# Nanobody substitutions against an aspartyl/asparaginyl/proline hydroxylase domain

The target was an aspartyl/asparaginyl/proline hydroxylase domain-containing protein from unclassified Verrucomicrobiota.

Target sequence: MSFLNSNAFTFLYPLEDYWKEIRAEYDAMASSSVKWQEPIHNGKWDVIGFRFLDQDLPENKLRAPITSAICDSIPGIHTYGFSIMKPGCEIHPHVGYSNKVLRGHLGLYSNPHSALKVGEDIRGWKEGEVFVFDDTTLHSAWNRGETTRVILLFDFDKS

Starting nanobody, numbered sequentially along the chain: QVKLEESGGGLVQAGGSLRLSCAASGSVSSIAIMGWFRQAPGKEREFVADIWSRDGSTYYADSVKGRFTIYRDNYKNTVYLQMNSLKPEDTAVYYCNAASRFLFGAYWGQGTQVTVSS

Predicted complex (target, then binder):
Amino acid sequence: MSFLNSNAFTFLYPLEDYWKEIRAEYDAMASSSVKWQEPIHNGKWDVIGFRFLDQDLPENKLRAPITSAICDSIPGIHTYGFSIMKPGCEIHPHVGYSNKVLRGHLGLYSNPHSALKVGEDIRGWKEGEVFVFDDTTLHSAWNRGETTRVILLFDFDKS
Amino acid sequence: QVKLEESGGGLVQAGGSLRLSCAASGSVSSIAIMGWFRQAPGKEREFVADIWSRDGSTYYADSVKGRFTIYRDNYKNTVYLQMNSLKPEDTAVYYCNAASRFLFGAYWGQGTQVTVSS
């Protein structure tokens, strides 16, 4: 099964409890996004980073104190940021960089024409819902809708 | 920028051994993780092993545990994959990757072919 049972990750529940506050922090800093640097997309994928592989970005974290406090409490957290797919975004098939971590998504803004494929499984995002997957499985994503898709993306230790 | 160069692939009989090398150059101080993926003909690229710079911890795909060992020479900025007890199903192009502490994403090498004959 490409998507993992989220009930095993009760330490992620604060993300779902406070998802509206997290979205409000994204709204206040949305103009600070930069293009995702990997060349695995069609130029319409942006990011606002707070931590990359244990390296904090303190200017951004100060602008998102609720998001930062919740994410910093996640056991084994290594990476988190807002992942932004503009209308027409295509993220080509790829694999993540490490089997040590799982990747989670919290839906903030979504539409019915955006989706993530992991292996043979496809799903969309629901606002306020967290799901977890192993991103070393081949995956791709798209936003074929007319509105921007925004999630909080985070990587944390498997165990 | 980081550049990765793999070497050590080749043809080997089942039960044999190979050691792959991946030399990193460029902005190597930023590398947090180095590892290996592989892609067999007609299959998707799959994780094999990685090693984390901070604590030297290692992780392996279940299909290779006990047979493959990843280790790093920090002096040479090189990661190695020792592959023992090779099986025909280990036949693939093996890709080195590296993840940086300063950007989302990873760098990939061009790959090295490993062929295990029965």

None of these binders was made or assayed; all structures and binding outcomes are computed predictions.

## The binder's three CDR loops

The first candidate combined Arg101→Gly and Gly105→Tyr in CDR3. The starting design had no reliable placement on the target, so neither original residue had assignable contacts. The binder bearing both substitutions was predicted to stick to the target worse than this parent sequence. It also lacked a dependable pose, and the two effects could not be separated.

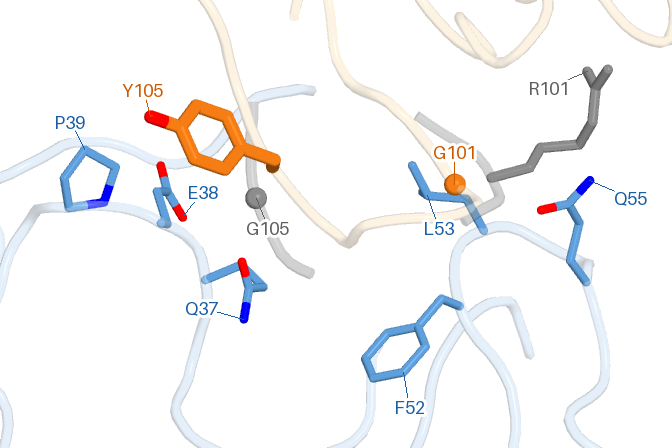
Gly105→Tyr and Arg101→Gly, with old side chains in gray, new ones in orange, and target residues, including Gln37, Glu38, Phe52 and Gln55, in blue. Only one of the repeated predictions is pictured each time, with dashes for its possible hydrogen bonds; some don't hold up in repeat predictions, and the text doesn't count them.

Arg54→Tyr replaced a charged CDR2 residue of the starting design, with no established partner, by an aromatic one. Following this substitution, the binder was expected to bind more weakly. Its placement remained uncertain, so no contact explained the loss.

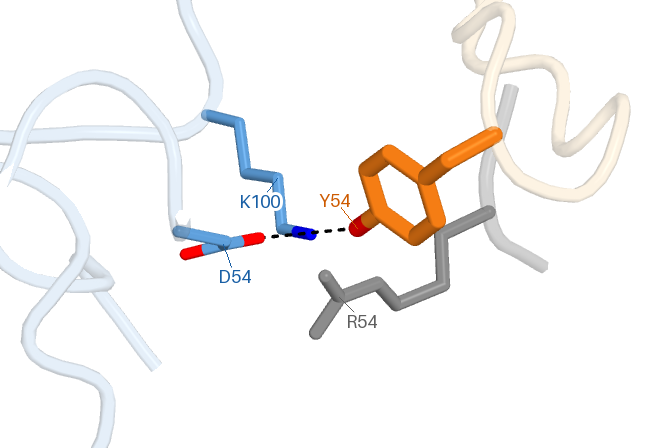
Arg54→Tyr with target Asp54 and Lys100.

Ala32→Gly removed a methyl group from CDR1, where contacts were likewise undefined. Relative to the parent sequence, it made the modelled interaction neither appreciably stronger nor weaker. No clear binding mode emerged, and alanine was retained.

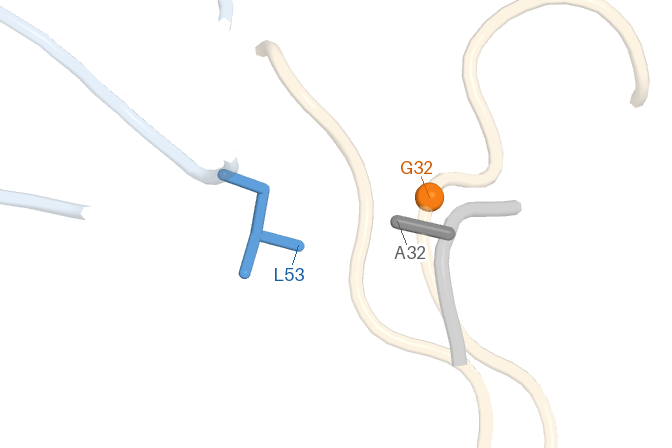
Ala32→Gly with target Leu53.

Asp55→Ile exchanged an acidic CDR2 residue, also without known contacts, for a hydrophobic one. The resulting binder was predicted to hold the target less well than the parent sequence. Its pose was too uncertain to suggest why.

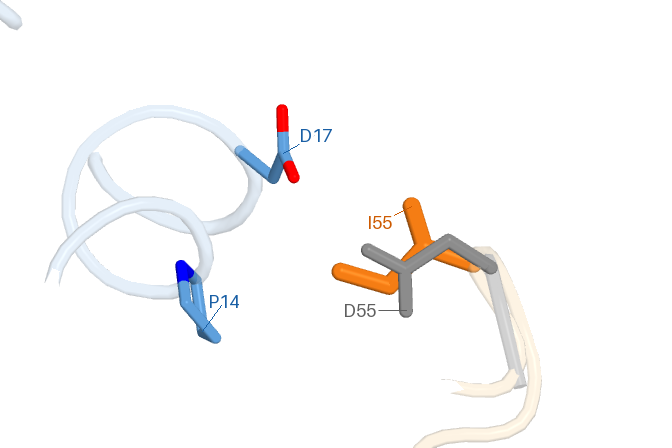
Asp55→Ile with target Pro14 and Asp17, the old binder superimposed on the new pose.

## CDR3 and CDR1 side chains

Arg101→Lys and Ala106→Arg were introduced together into CDR3 of the still unplaced starting design. Following these substitutions, predicted binding was stronger, and the candidate became the parent sequence. It adopted a defined pose, with binder Lys101 against target Gln55. Binder Arg106 lay along target Glu38, Gly96 and Tyr97 and hydrogen-bonded to the backbone of Val95 and Gly96. These bonds may have anchored CDR3, although neither substitution was examined alone.

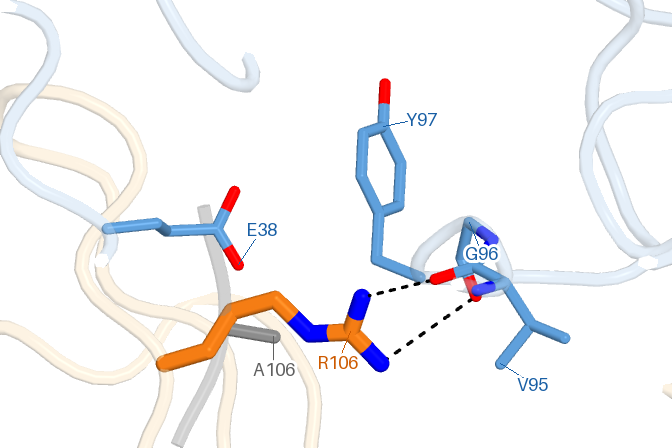
Ala106→Arg with target Glu38, Val95, Gly96 and Tyr97.

Arg106→Val put a short, branched side chain in place of the arginine bonded to that target backbone. Relative to the parent sequence, it weakened the computed interaction. The binder could no longer be placed reliably, plausibly because a valine side chain offers no hydrogen bonds to the target loop.

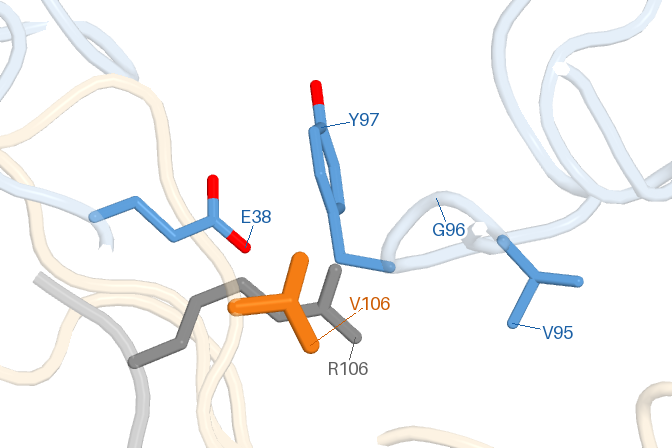
Arg106→Val with target Glu38, Val95, Gly96 and Tyr97.

Ile33→Leu altered a CDR1 residue that rested against target Leu53 and Tyr97. The binder bearing leucine was predicted to stick better than the parent sequence and replaced it. Leu33 contacted only Tyr97, suggesting that the fit against this ring mattered more than touching both target residues.

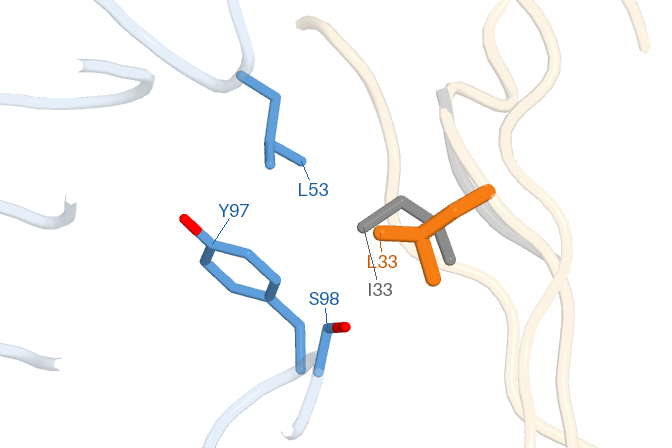
Ile33→Leu with target Leu53, Tyr97 and Ser98.

Arg106→Asn shortened and neutralized the residue that now touched target Glu38 and Tyr97 and bonded to the Val95 and Gly96 backbone. Following this substitution, the binder was computed to bind more strongly, and Asn106 was carried forward. Asparagine kept only the Tyr97 contact, but binder Phe37 now met target Thr136, and binder Asn97 hydrogen-bonded to the backbone of target Tyr97. A smaller polar residue may have let the surrounding surface settle closer.

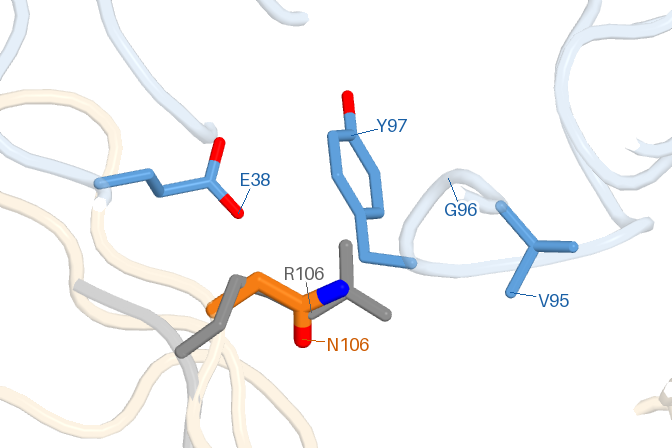
Arg106→Asn with target Glu38, Val95, Gly96 and Tyr97.

Ser100→Val changed a CDR3 residue that only grazed target Leu53. Compared with the parent sequence, it made the predicted interaction weaker. Valine remained just as peripheral, while hydrogen bonds appeared between the binder's Phe104 backbone and target Trp36, and between binder Asn106 and the target's Gly96 backbone. These gains did not explain the decline.

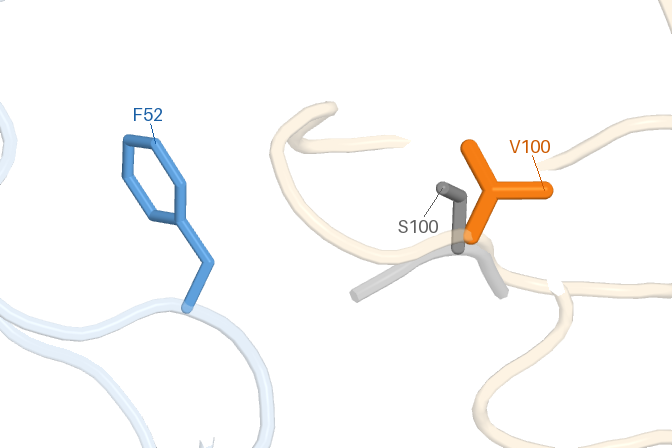
Ser100→Val with target Phe52.

Asn106→Asp converted the amide lying against target Tyr97 into a carboxylate. The binder bearing aspartate was predicted to adhere far worse than the parent sequence, and it lost its defined pose. A negative charge probably sat poorly near target Glu38 and the loop's backbone carbonyls. Aspartate, like valine, also lacks the side-chain hydrogen-bond donors of arginine and asparagine.

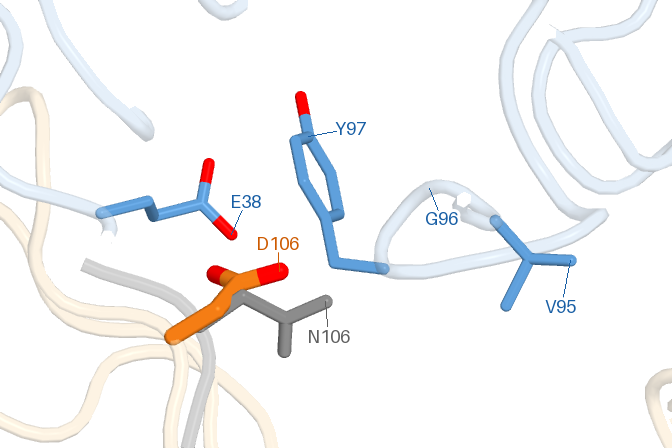
Asn106→Asp with target Glu38, Val95, Gly96 and Tyr97, the variant superimposed on the earlier design's pose.

## CDR2 and the neighboring loops

Asp50→Thr replaced a CDR2 residue that hydrogen-bonded to target Ser98. Following this substitution, modelled binding was far weaker. No trustworthy pose remained, perhaps because threonine could not reproduce the reach and geometry with which the carboxylate accepted that bond.

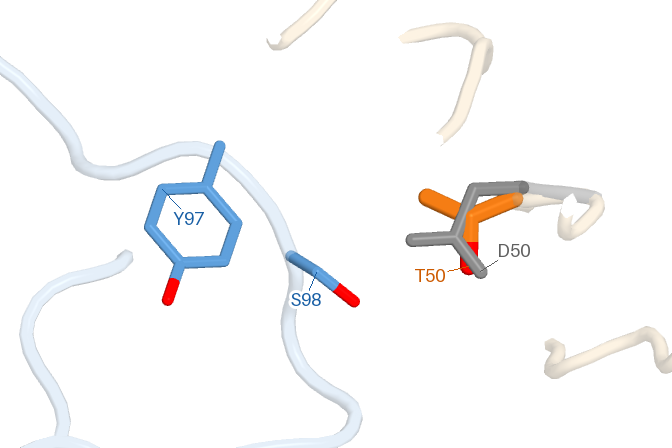
Asp50→Thr with target Tyr97 and Ser98, the variant superimposed on the earlier design's pose.

Phe104→Pro removed a CDR3 aromatic ring that contacted target Trp36, Val47, Phe52 and Thr79. Relative to the parent sequence, it strengthened the predicted interaction and was retained. Proline touched only Trp36 and Phe52, but binder Asn106 gained hydrogen bonds to the backbone of target Val95 and Gly96 and, through its own backbone, to target Glu38. Proline may have held CDR3 in a shape suited to these bonds.

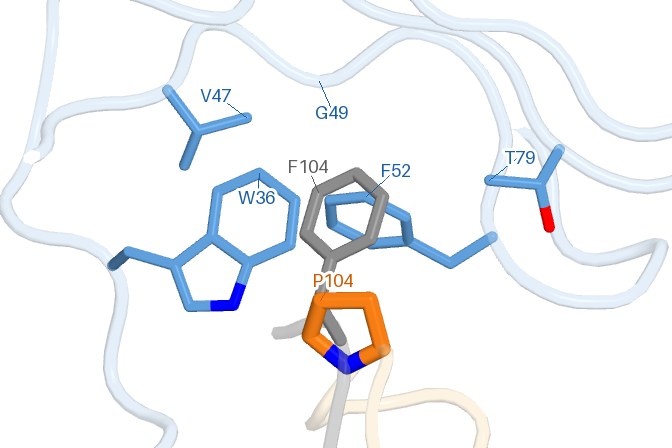
Phe104→Pro with target Trp36, Val47, Phe52 and Thr79.

Leu33→Val was paired with Ser53→Trp. The CDR1 leucine leaned on target Tyr97, whereas the CDR2 serine had no persistent partner. The binder bearing both was expected to stick far worse than the parent sequence. Val33 only brushed Tyr97, and Trp53 found no lasting contact. Binder Asp50 and Trp52 gained interactions with target Ser98, but binder Tyr59 left target Asn99, and binder Asn97 lost its backbone bond to target Tyr97. The interface appeared to have shifted, though this candidate could not show which substitution was responsible.

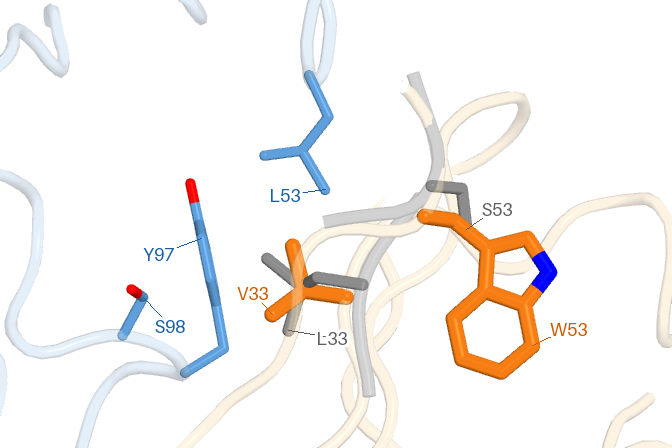
Leu33→Val and Ser53→Trp with target Leu53, Tyr97 and Ser98.

Leu103→Tyr enlarged the CDR3 residue resting on target Gln37. Following this substitution, the binder was predicted to bind more weakly. Tyrosine touched the same glutamine and gained no new partner, so the contacts left the loss unexplained.

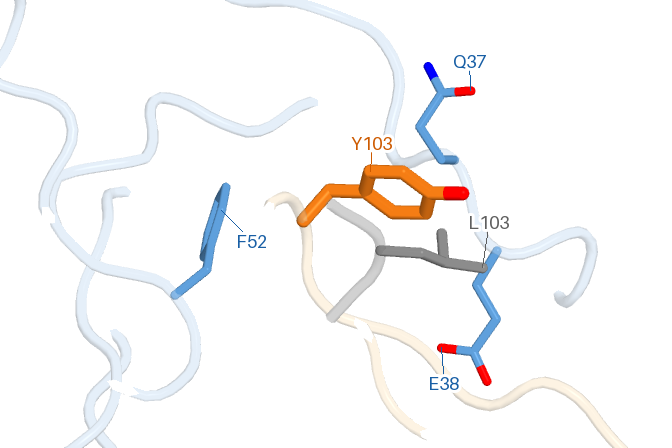
Leu103→Tyr with target Gln37, Glu38 and Phe52.

## Along the target's Tyr97–Lys100 segment

Leu33→Val was then made alone, shortening the side chain that met target Tyr97. Relative to the parent sequence, it made the computed interaction far weaker, so Trp53 was not needed for a large loss. Valine contacted target Leu53 instead, and binder Trp52 met Tyr97. Binder Tyr59 again left target Asn99, while binder Asn97 and Asn106 lost their bonds to the target's Tyr97 and Gly96 backbone, respectively. Valine and isoleucine both branch at the β-carbon and both fared worse than leucine, whose more distant branch may fit the ring better.

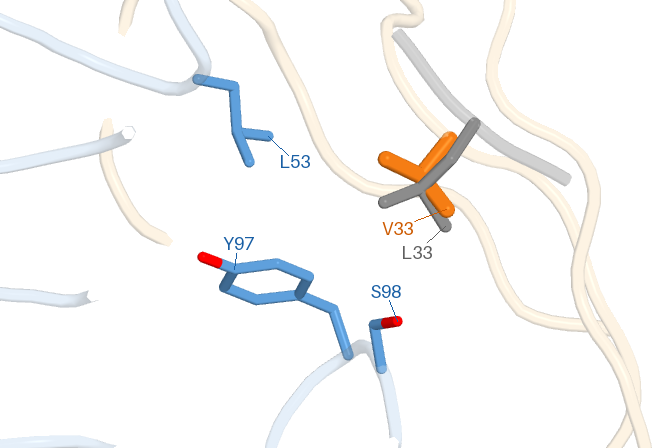
Leu33→Val with target Leu53, Tyr97 and Ser98.

Ser57→Thr added a methyl group to a CDR2 residue in glancing contact with target Lys100. The binder bearing threonine was predicted to hold the target far less well than the parent sequence, and its placement became unreliable. So marginal a contact did not account for this, although branching might have disturbed the loop.

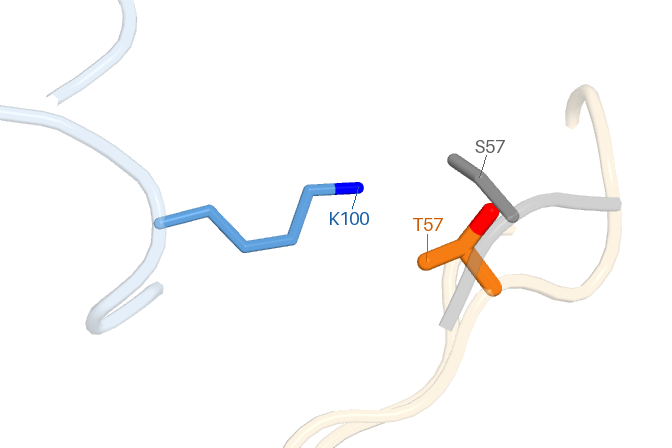
Ser57→Thr with target Lys100.

Asn97→Leu replaced the CDR3 amide that hydrogen-bonded to the backbone of target Tyr97. Following this substitution, binding was predicted to be far weaker. Binder Leu97 and Trp52 both lay against Tyr97, but binder Asn106 lost that contact and its bonds to the target's Val95 and Gly96 backbone. Nonpolar contact apparently could not replace the hydrogen bonds along this loop.

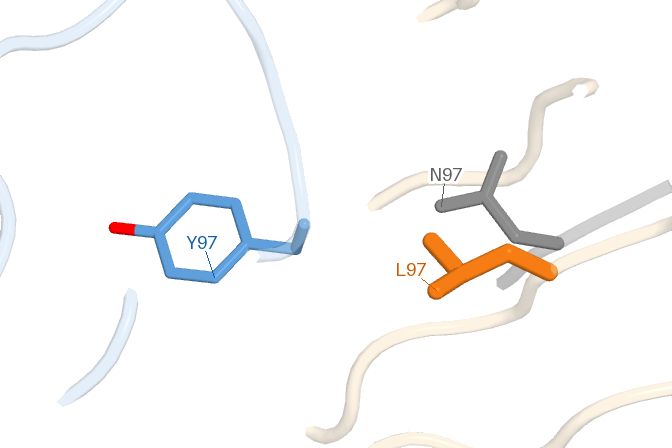
Binder Asn97→Leu with target Tyr97.

## The interface as a whole

The best design was the candidate that introduced Phe104→Pro, which also carried Ile33→Leu, Arg101→Lys and Ala106→Asn (by way of arginine). It was predicted to bind far better than the starting design, with a confidently modelled interface.

Final sequence: QVKLEESGGGLVQAGGSLRLSCAASGSVSSIALMGWFRQAPGKEREFVADIWSRDGSTYYADSVKGRFTIYRDNYKNTVYLQMNSLKPEDTAVYYCNAASKFLPGNYWGQGTQVTVSS

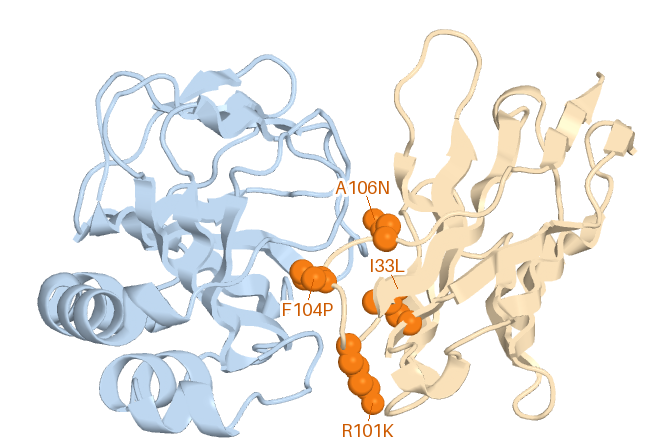
The final complex, with the target in pale blue, the binder in pale orange, and side chains that differ from the start as orange spheres.

The predictions favored a binder that gripped the target's Val95–Lys100 loop through hydrogen bonds and closely fitted side chains. On the binder, this meant asparagines at 97 and 106 for the loop's backbone, aspartate at 50 for target Ser98, and leucine at 33 for target Tyr97. Proline was preferred to phenylalanine at binder position 104, against target Trp36 and Phe52.

Binder aromatics Phe37, Phe47, Trp52, Tyr59 and Trp108 also lined the Val95–Lys100 loop, although they were never varied. Binder Arg54 formed a salt bridge with target Asp54, and binder Lys101 and Leu103 met target Gln55 and Gln37, respectively.

The predictions disfavored an acidic or branched nonpolar residue at binder position 106, leucine at 97, tyrosine at 103, and β-branched residues at 33, 50, 57 and 100. At 33, 104 and 106, side chains were favored over predecessors that touched more target residues, suggesting that this surface rewarded shape and hydrogen-bond geometry more than breadth of contact.